The target is a helix-turn-helix domain-containing protein from Bacillaceae.

Target sequence: MNSIGEKVRDLRSERRMTLKQVSEKTGLSISFISQVETNKCSVTLESLMKISEALNVKPSYFFPKEANTSYKKSVVISKQPNVEENESAIDFAYKDLSGKFSDQRFTPTLITLEPRKEGVTPMSHSGQEFIYILEGTLTIIMNDDLIDLKPGESIHMESTIPHNWMNLTDSIIKFLYVSAN

Starting minibinder: KKKKKKKKEDEEALLAAIIQLLFREFVKQRREIKKLFYKNNDDGDDDDDELEKLLDKEYKKFIKKVKKLKKKLKQ

Predicted starting complex, target first:
């Protein structure tokens, strides 16, 4: 992997710029830029941004390929996720939004819940959960209480409190369900 | 007549609750499968296809439990 300093030197050479020219464009000393290029000092984010602008690249250019590989293992990005059609055996659809992490501590799930005439019996389970409403009005039974949540509203709770979610409306509900041990 | 309708509604409410509980356990099991899979594979760049097979097997177990529950309640 090429160091940040090596990349700075290579780009400056490619752009046919002297250390003096970079110094003038960045306001950084010739000595400092030389030390950055030879890995004799660390670069602050502010200095890296100034060097990036002088060399006409984004600061991300200086990050190593190995960090990008580690990034893929540490991140999942879902753009416009659609909840796929339900298996006919369950009364709701879901999309698991989590990545393949070795120490996954919570699971974000996008749920689409169809209207249902009957209520749902409250039940307890271990862990914690968080719900954020995207569309429709979700009714949560909690012990004997009914709580309605509208888009933009949320609940964070210990899952050991007897509870369940219901769609007592005539429209679908979409919500983010996050569960943890 | 009224008593019969109430009993059917209670059974449907219980069925829905158990399905939702099974789903929550399925979500938890997916986390555990990932944890165990990577515990046995130190480099972390292992066969994602194998993990997907394990997760799919767990999904099929979940659906089988739900179908068995529904069949039992309709008898």
């Amino acid at each position: 992997m090429n160091s940040i300093g090596e990349k700075v030197r290579d780009l400056r050479s490619e752009r046919r710029m002297t250390l003096k020219q970079v110094s003038e464009k960045t306001g950084l000393s010739i000595s400092f830029i030389s030390q950055v290029e030879t890995n004799k000092c660390s670069v602050t984010l502010e200095s890296l941004m100034k060097i990036s602008e002088a060399l006409n690249v984004k600061p991300s250019y200086f990050f190593p390929k190995e960090a990008n590989t580690s990034y893929k293992k540490s991140v999942v990005i879902s753009k416009q996720p659609n909840v796929e059609e339900n298996e006919s055996a369950i009364d709701f659809a879901y999309k698991d939004l989590s990545g393949k992490f070795s120490d996954q501590r919570f699971t974000p799930t996008l749920i689409t819940l169809e209207p249902r005439k009957e209520g749902v019996t409250p039940m307890s389970h271990s862990g914690q959960e968080f719900i954020y409403i995207l569309e429709g009005t979700l009714t949560i039974i909690m012990n004997d209480d009914l709580i309605d949540l509208k888009p933009g509203e949320s609940i964070h709770m210990e899952s050991t409190i007897p509870h369940n979610w219901m769609n007592l409306t005539d429209s679908i509900i979409k919500f983010l369900y996050v569960s943890a041990n | 007549k009224k008593k019969k309708k109430k009993k059917k509604e209670d059974e449907e409410a219980l069925l829905a609750a158990i399905i939702q509980l099974l789903f929550r356990e399925f979500v938890k099991q997916r986390r555990e499968i990932k944890k165990l899979f990577y515990k046995n594979n130190d480099d972390g760049d292992d066969d994602d296809d194998e993990l997907e097979k394990l997760l799919d097997k767990e999904y099929k177990k979940f659906i089988k439990k739900v179908k068995k529950l529904k069949k039992k309640l309709k008898q």

All structures and binding outcomes here are computed predictions, with no measurements behind them.

## Variant 1

Is the F23Q and D45Q variant predicted to be affinity-enhancing, affinity-reducing or neutral?

Result: Strongly affinity-reducing in the prediction. Binder F23, on helix 1, rests against target F92 and Y94, while loop residue D45 only grazes target K73. The variant cannot be placed reliably on the target. Lost aromatic packing is the likelier cause, though neither edit is tested alone. The starting design stays.

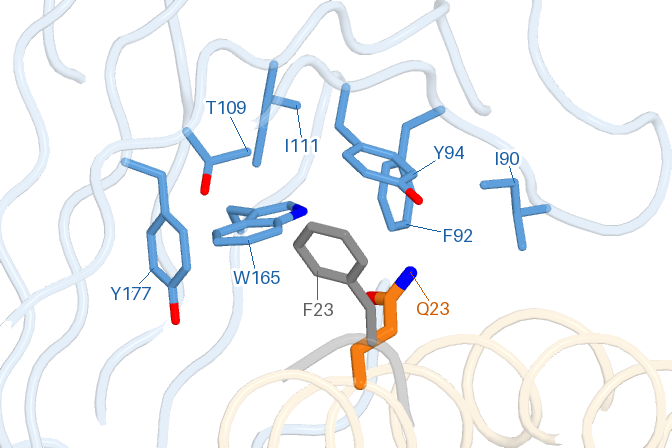
F23Q, overlaid on the earlier pose, with the old side chain gray, the new one orange and target residues, including F92 and Y94, blue. Throughout, dashed lines are the polar contacts of just the one model drawn; the text follows the consensus of the predictions, so the two can differ.

## Variant 2

Would Y59W change predicted binding compared with the starting design?

Result: No, essentially no change is predicted. On helix 2, either ring lies against target Y94, so the larger one appears to add little. Y59 stays.

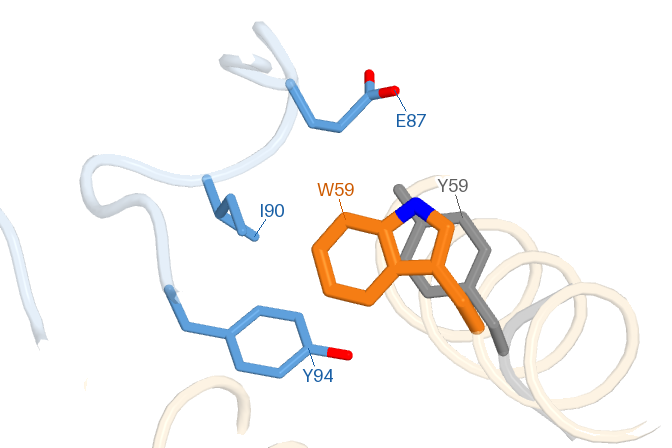
Y59W with target E87, I90 and Y94.

## Variant 3

Is the target expected to be bound less tightly after L14M and R30F?

Result: No, about equally tightly in the model. On helix 1, M14 gains packing and a backbone hydrogen bond with target T121, while F30 gives up arginine's salt bridge to target D96. The effects may cancel, or both may be small. Neither edit is kept.

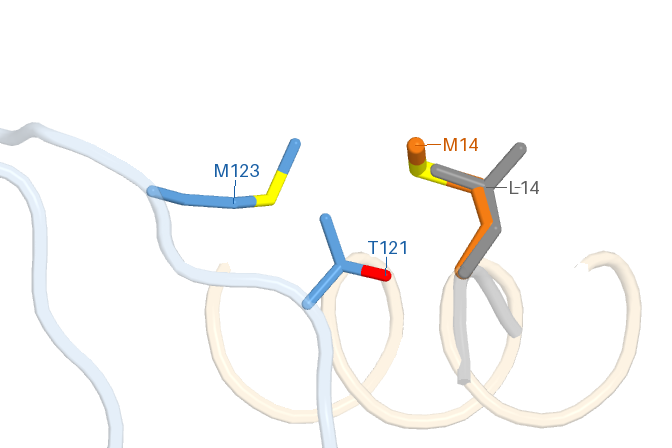
L14M with target T121 and M123.

## Variant 4

How would you classify Q20N's predicted effect on affinity: enhancing, reducing or neutral?

Result: Predicted to enhance affinity. Binder Q20, on helix 1, packs against and hydrogen-bonds to target W165; the shorter asparagine bonds to target N164 instead. Binder R24 and D48 also gain salt bridges to target E129 and K100, respectively, so the benefit may come from a wider adjustment. This becomes the best design so far.

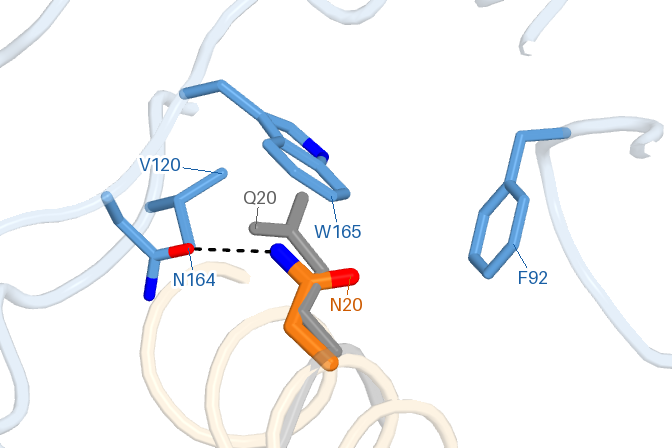
Q20N with target F92, V120, N164 and W165.

## Variant 5

Would A16Q be expected to bind any differently from the best design so far?

Result: No, computed binding is much the same. Both alanine and glutamine at this helix 1 position touch target R116 and V120, suggesting room for a longer neutral side chain but no reward for it. A16 stays.

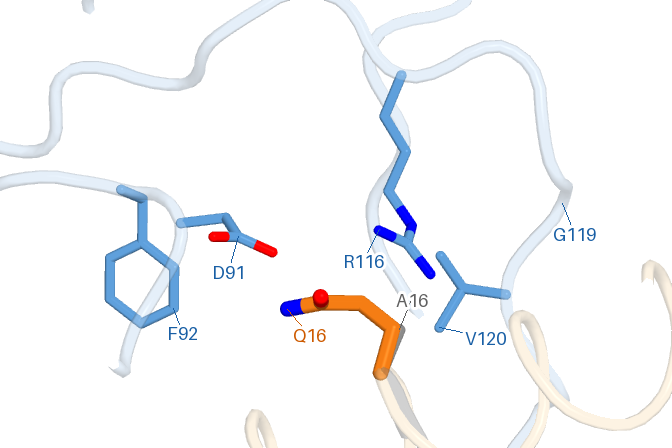
A16Q with target residues including R116 and V120.

## Variant 6

Will modelled binding be less tight after D48Y and Y59M?

Result: Yes, far less tight in the model. These helix 2 edits remove a salt bridge to target K100 and an aromatic ring beside target Y94, and no dependable pose emerges. Either change could be responsible, and both are dropped.

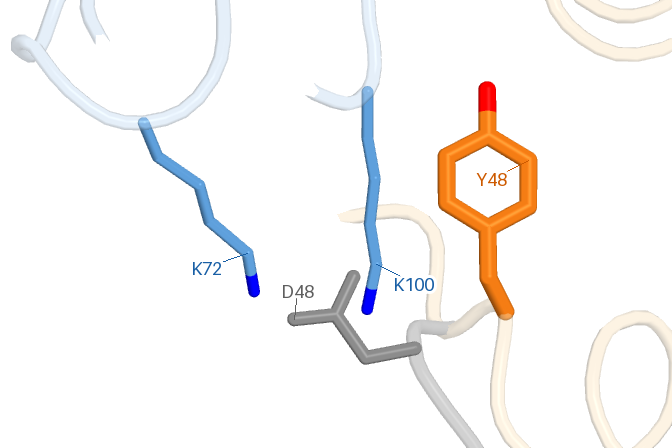
D48Y, overlaid on the earlier pose, with target K72 and K100.

## Variant 7

Are A16L and E52K together predicted to enhance affinity, reduce it or leave it alone?

Result: Predicted affinity falls sharply. Binder L16 still touches target R116 and V120, but K52, on helix 2, loses glutamate's salt bridge to target K100. Helix 1 also loses backbone hydrogen bonds to target R116 and T121. Charge reversal beside a lysine is a plausible cause, but leucine may contribute. Neither edit is kept.

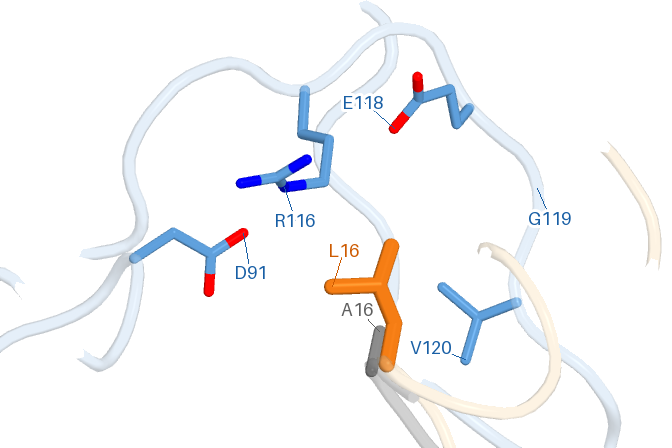
A16L with target residues including R116, E118 and V120.

## Variant 8

Would E12G make any difference to predicted binding?

Result: No, essentially none is predicted. Early in helix 1, glycine gives up a salt bridge to target R116 and packing against target E118, but retains the backbone hydrogen bond to R116. The side chain seems dispensable, though the edit is not adopted.

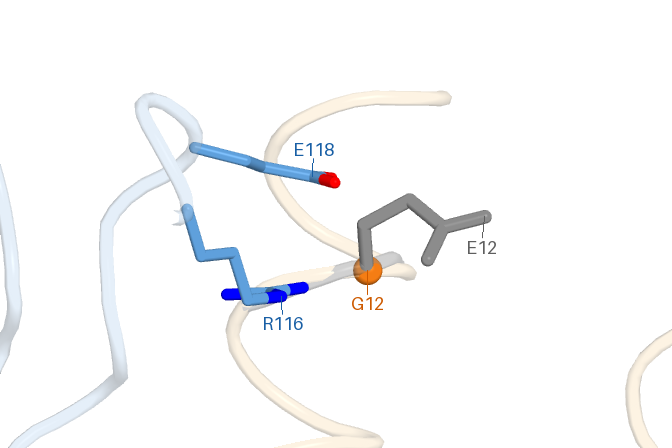
E12G with target R116 and E118.

## Variant 9

Is the target predicted to be held less tightly after L51K?

Result: Yes, predicted binding is much weaker. Binder L51, on helix 2, lies against target K100, whereas lysine finds no stable partner. Helix 1 contacts with target T121, M123 and Y177 are also lost. Replacing a hydrophobic contact with a like charge probably shifts the binder. L51 stays.

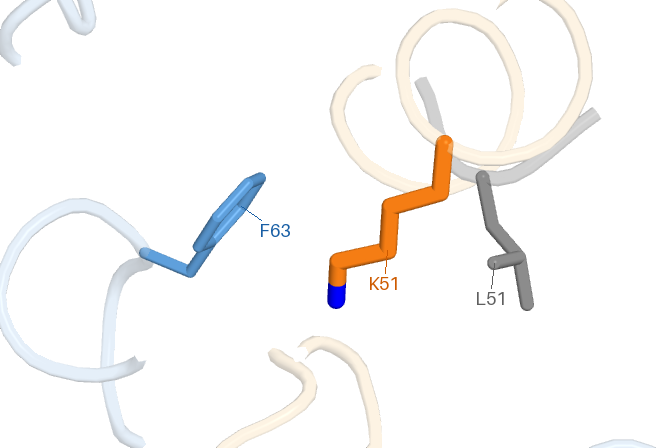
L51K, with the old binder overlaid on the new pose and target F63 drawn.

## Variant 10

Would you class R24H as affinity-enhancing, affinity-reducing or neutral in the prediction?

Result: Predicted to be roughly neutral. At this helix 1 position, histidine keeps the hydrogen bonds to target H125 and Y177 and the packing against H125 and W165. It loses the salt bridge to target E129, perhaps offset by new packing against Y177. R24 stays.

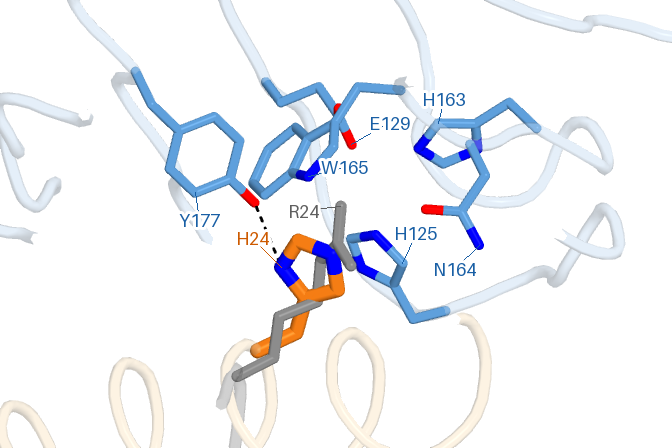
R24H with target residues including H125, E129, W165 and Y177.

## Variant 11

Would A16D alter modelled binding relative to the best design so far?

Result: Yes, modelled binding is far weaker. Aspartate forms a salt bridge to target R116 and a hydrogen bond to target N164, but sits near the like charge of target D91. Binder E12 loses its own bridge to R116, and binder A13 its backbone-to-backbone bond with target T121. Since glutamine is tolerated here, charge is a likelier problem than size. A16 stays.

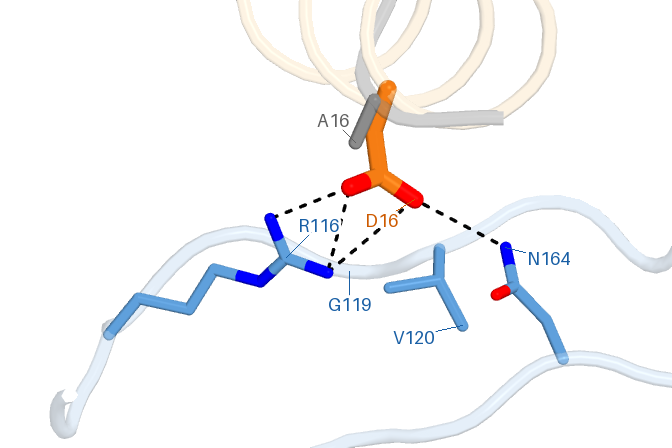
A16D with target R116, G119, V120 and N164.

## Variant 12

Will predicted binding loosen after R31L and D48N?

Result: Yes, it is predicted to loosen greatly. Binder R31, on helix 1, hydrogen-bonds to target T107, S179 and N181 and packs against Q104 and F106; leucine retains only the Q104 contact. Binder N48 still reaches target K100, through a hydrogen bond instead of a salt bridge. Losing arginine's polar network probably matters more, though it is not tested alone. Both edits are dropped.

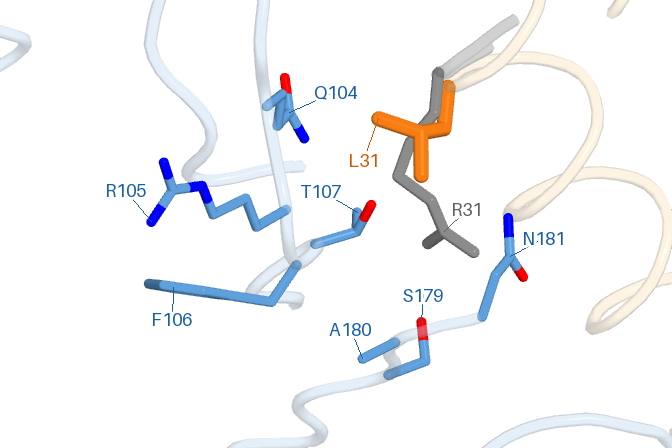
R31L with target residues including Q104, T107, S179 and N181.

## Variant 13

Is N20I computed to be affinity-enhancing, affinity-reducing or neutral?

Result: About neutral, as computed. Isoleucine trades the hydrogen bond to target N164 for packing against target V120 and W165. That bond therefore seems replaceable, and having a shorter side chain than glutamine may matter more than polarity. N20 stays.

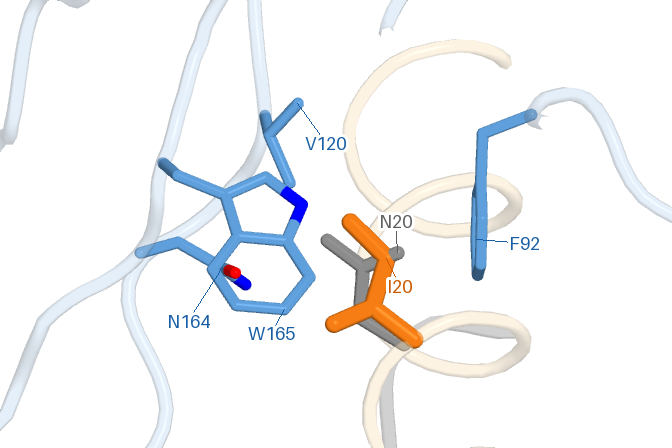
N20I with target F92, V120, N164 and W165.

## Variant 14

Would A13L with A17E change how strongly the design is expected to bind?

Result: Yes, it is expected to bind far more weakly. These helix 1 alanines sit against target V120, T121 and M123, with the backbone of A13 bonded to that of T121. The variant has no trustworthy pose. Larger side chains may prevent this close approach, but the edits' effects cannot be separated. Both alanines stay.

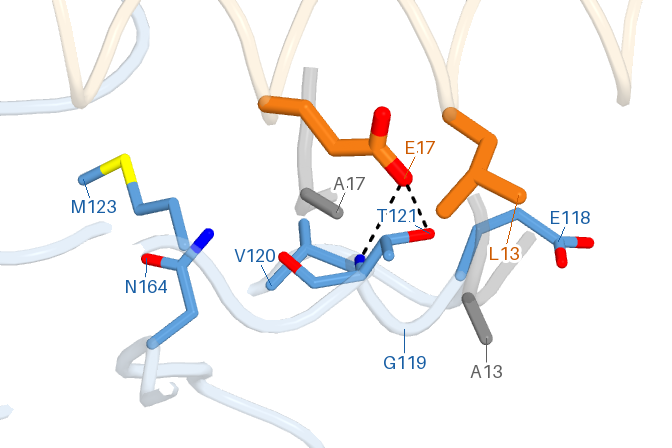
A13L and A17E with target residues including V120, T121 and M123.

## Variant 15

Will the target be bound less tightly in the model after R24K and V27L?

Result: No, more tightly in the model. On helix 1, lysine keeps the salt bridge to target E129 and the hydrogen bond to H125. It gains a bond to target H163 and packs against Y177 instead of bonding to it. Binder position 27 switches its packing from target T107 to Y177. A closer fit around that ring may explain the gain, but neither edit can be credited alone. Both are kept.

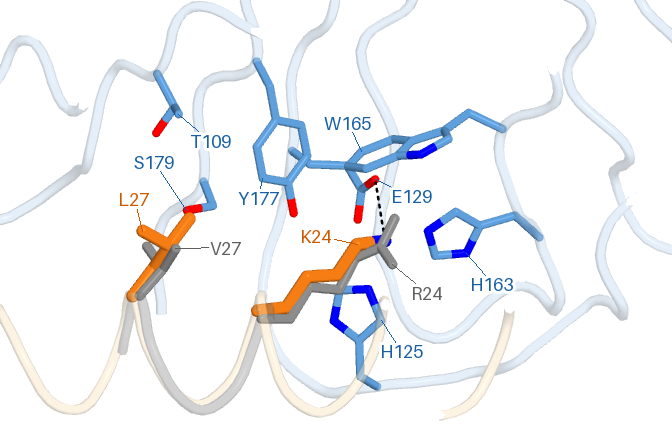
R24K and V27L with target residues including H125, E129, H163 and Y177.

## What the predictions favor

The best design overall carries Q20N, R24K and V27L, and is predicted to bind far better than the starting design.

Final sequence: KKKKKKKKEDEEALLAAIINLLFKEFLKQRREIKKLFYKNNDDGDDDDDELEKLLDKEYKKFIKKVKKLKKKLKQ

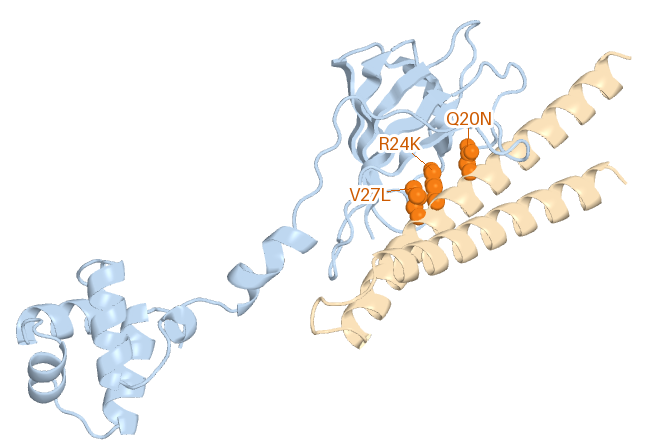
The final complex, with the target pale blue, the binder pale orange and side chains that differ from the start as orange spheres.

Along binder helix 1, the predictions favor small residues at 13 and 17, close to the target's V120 to M123 loop, and alanine or glutamine at 16. Position 20 suits asparagine or isoleucine. Phenylalanine at 23 and the pairing of lysine at 24 with leucine at 27 cover the target's aromatic strand residues F92, Y94, W165 and Y177. Arginine at 31 appears worth keeping for its hydrogen bonds.

On helix 2, the predictions favor leucine at 51 and probably glutamate at 52, both facing target K100, with an aromatic ring at 59 against target Y94.

The clearest things to avoid are aspartate at binder position 16 and lysine at 51, each of which introduces a charge at a position facing a like charge on the target. Paired edits also caution, less conclusively, against enlarging 13 and 17, removing the rings at 23 or 59, putting leucine at 31 or reversing the charge at 52.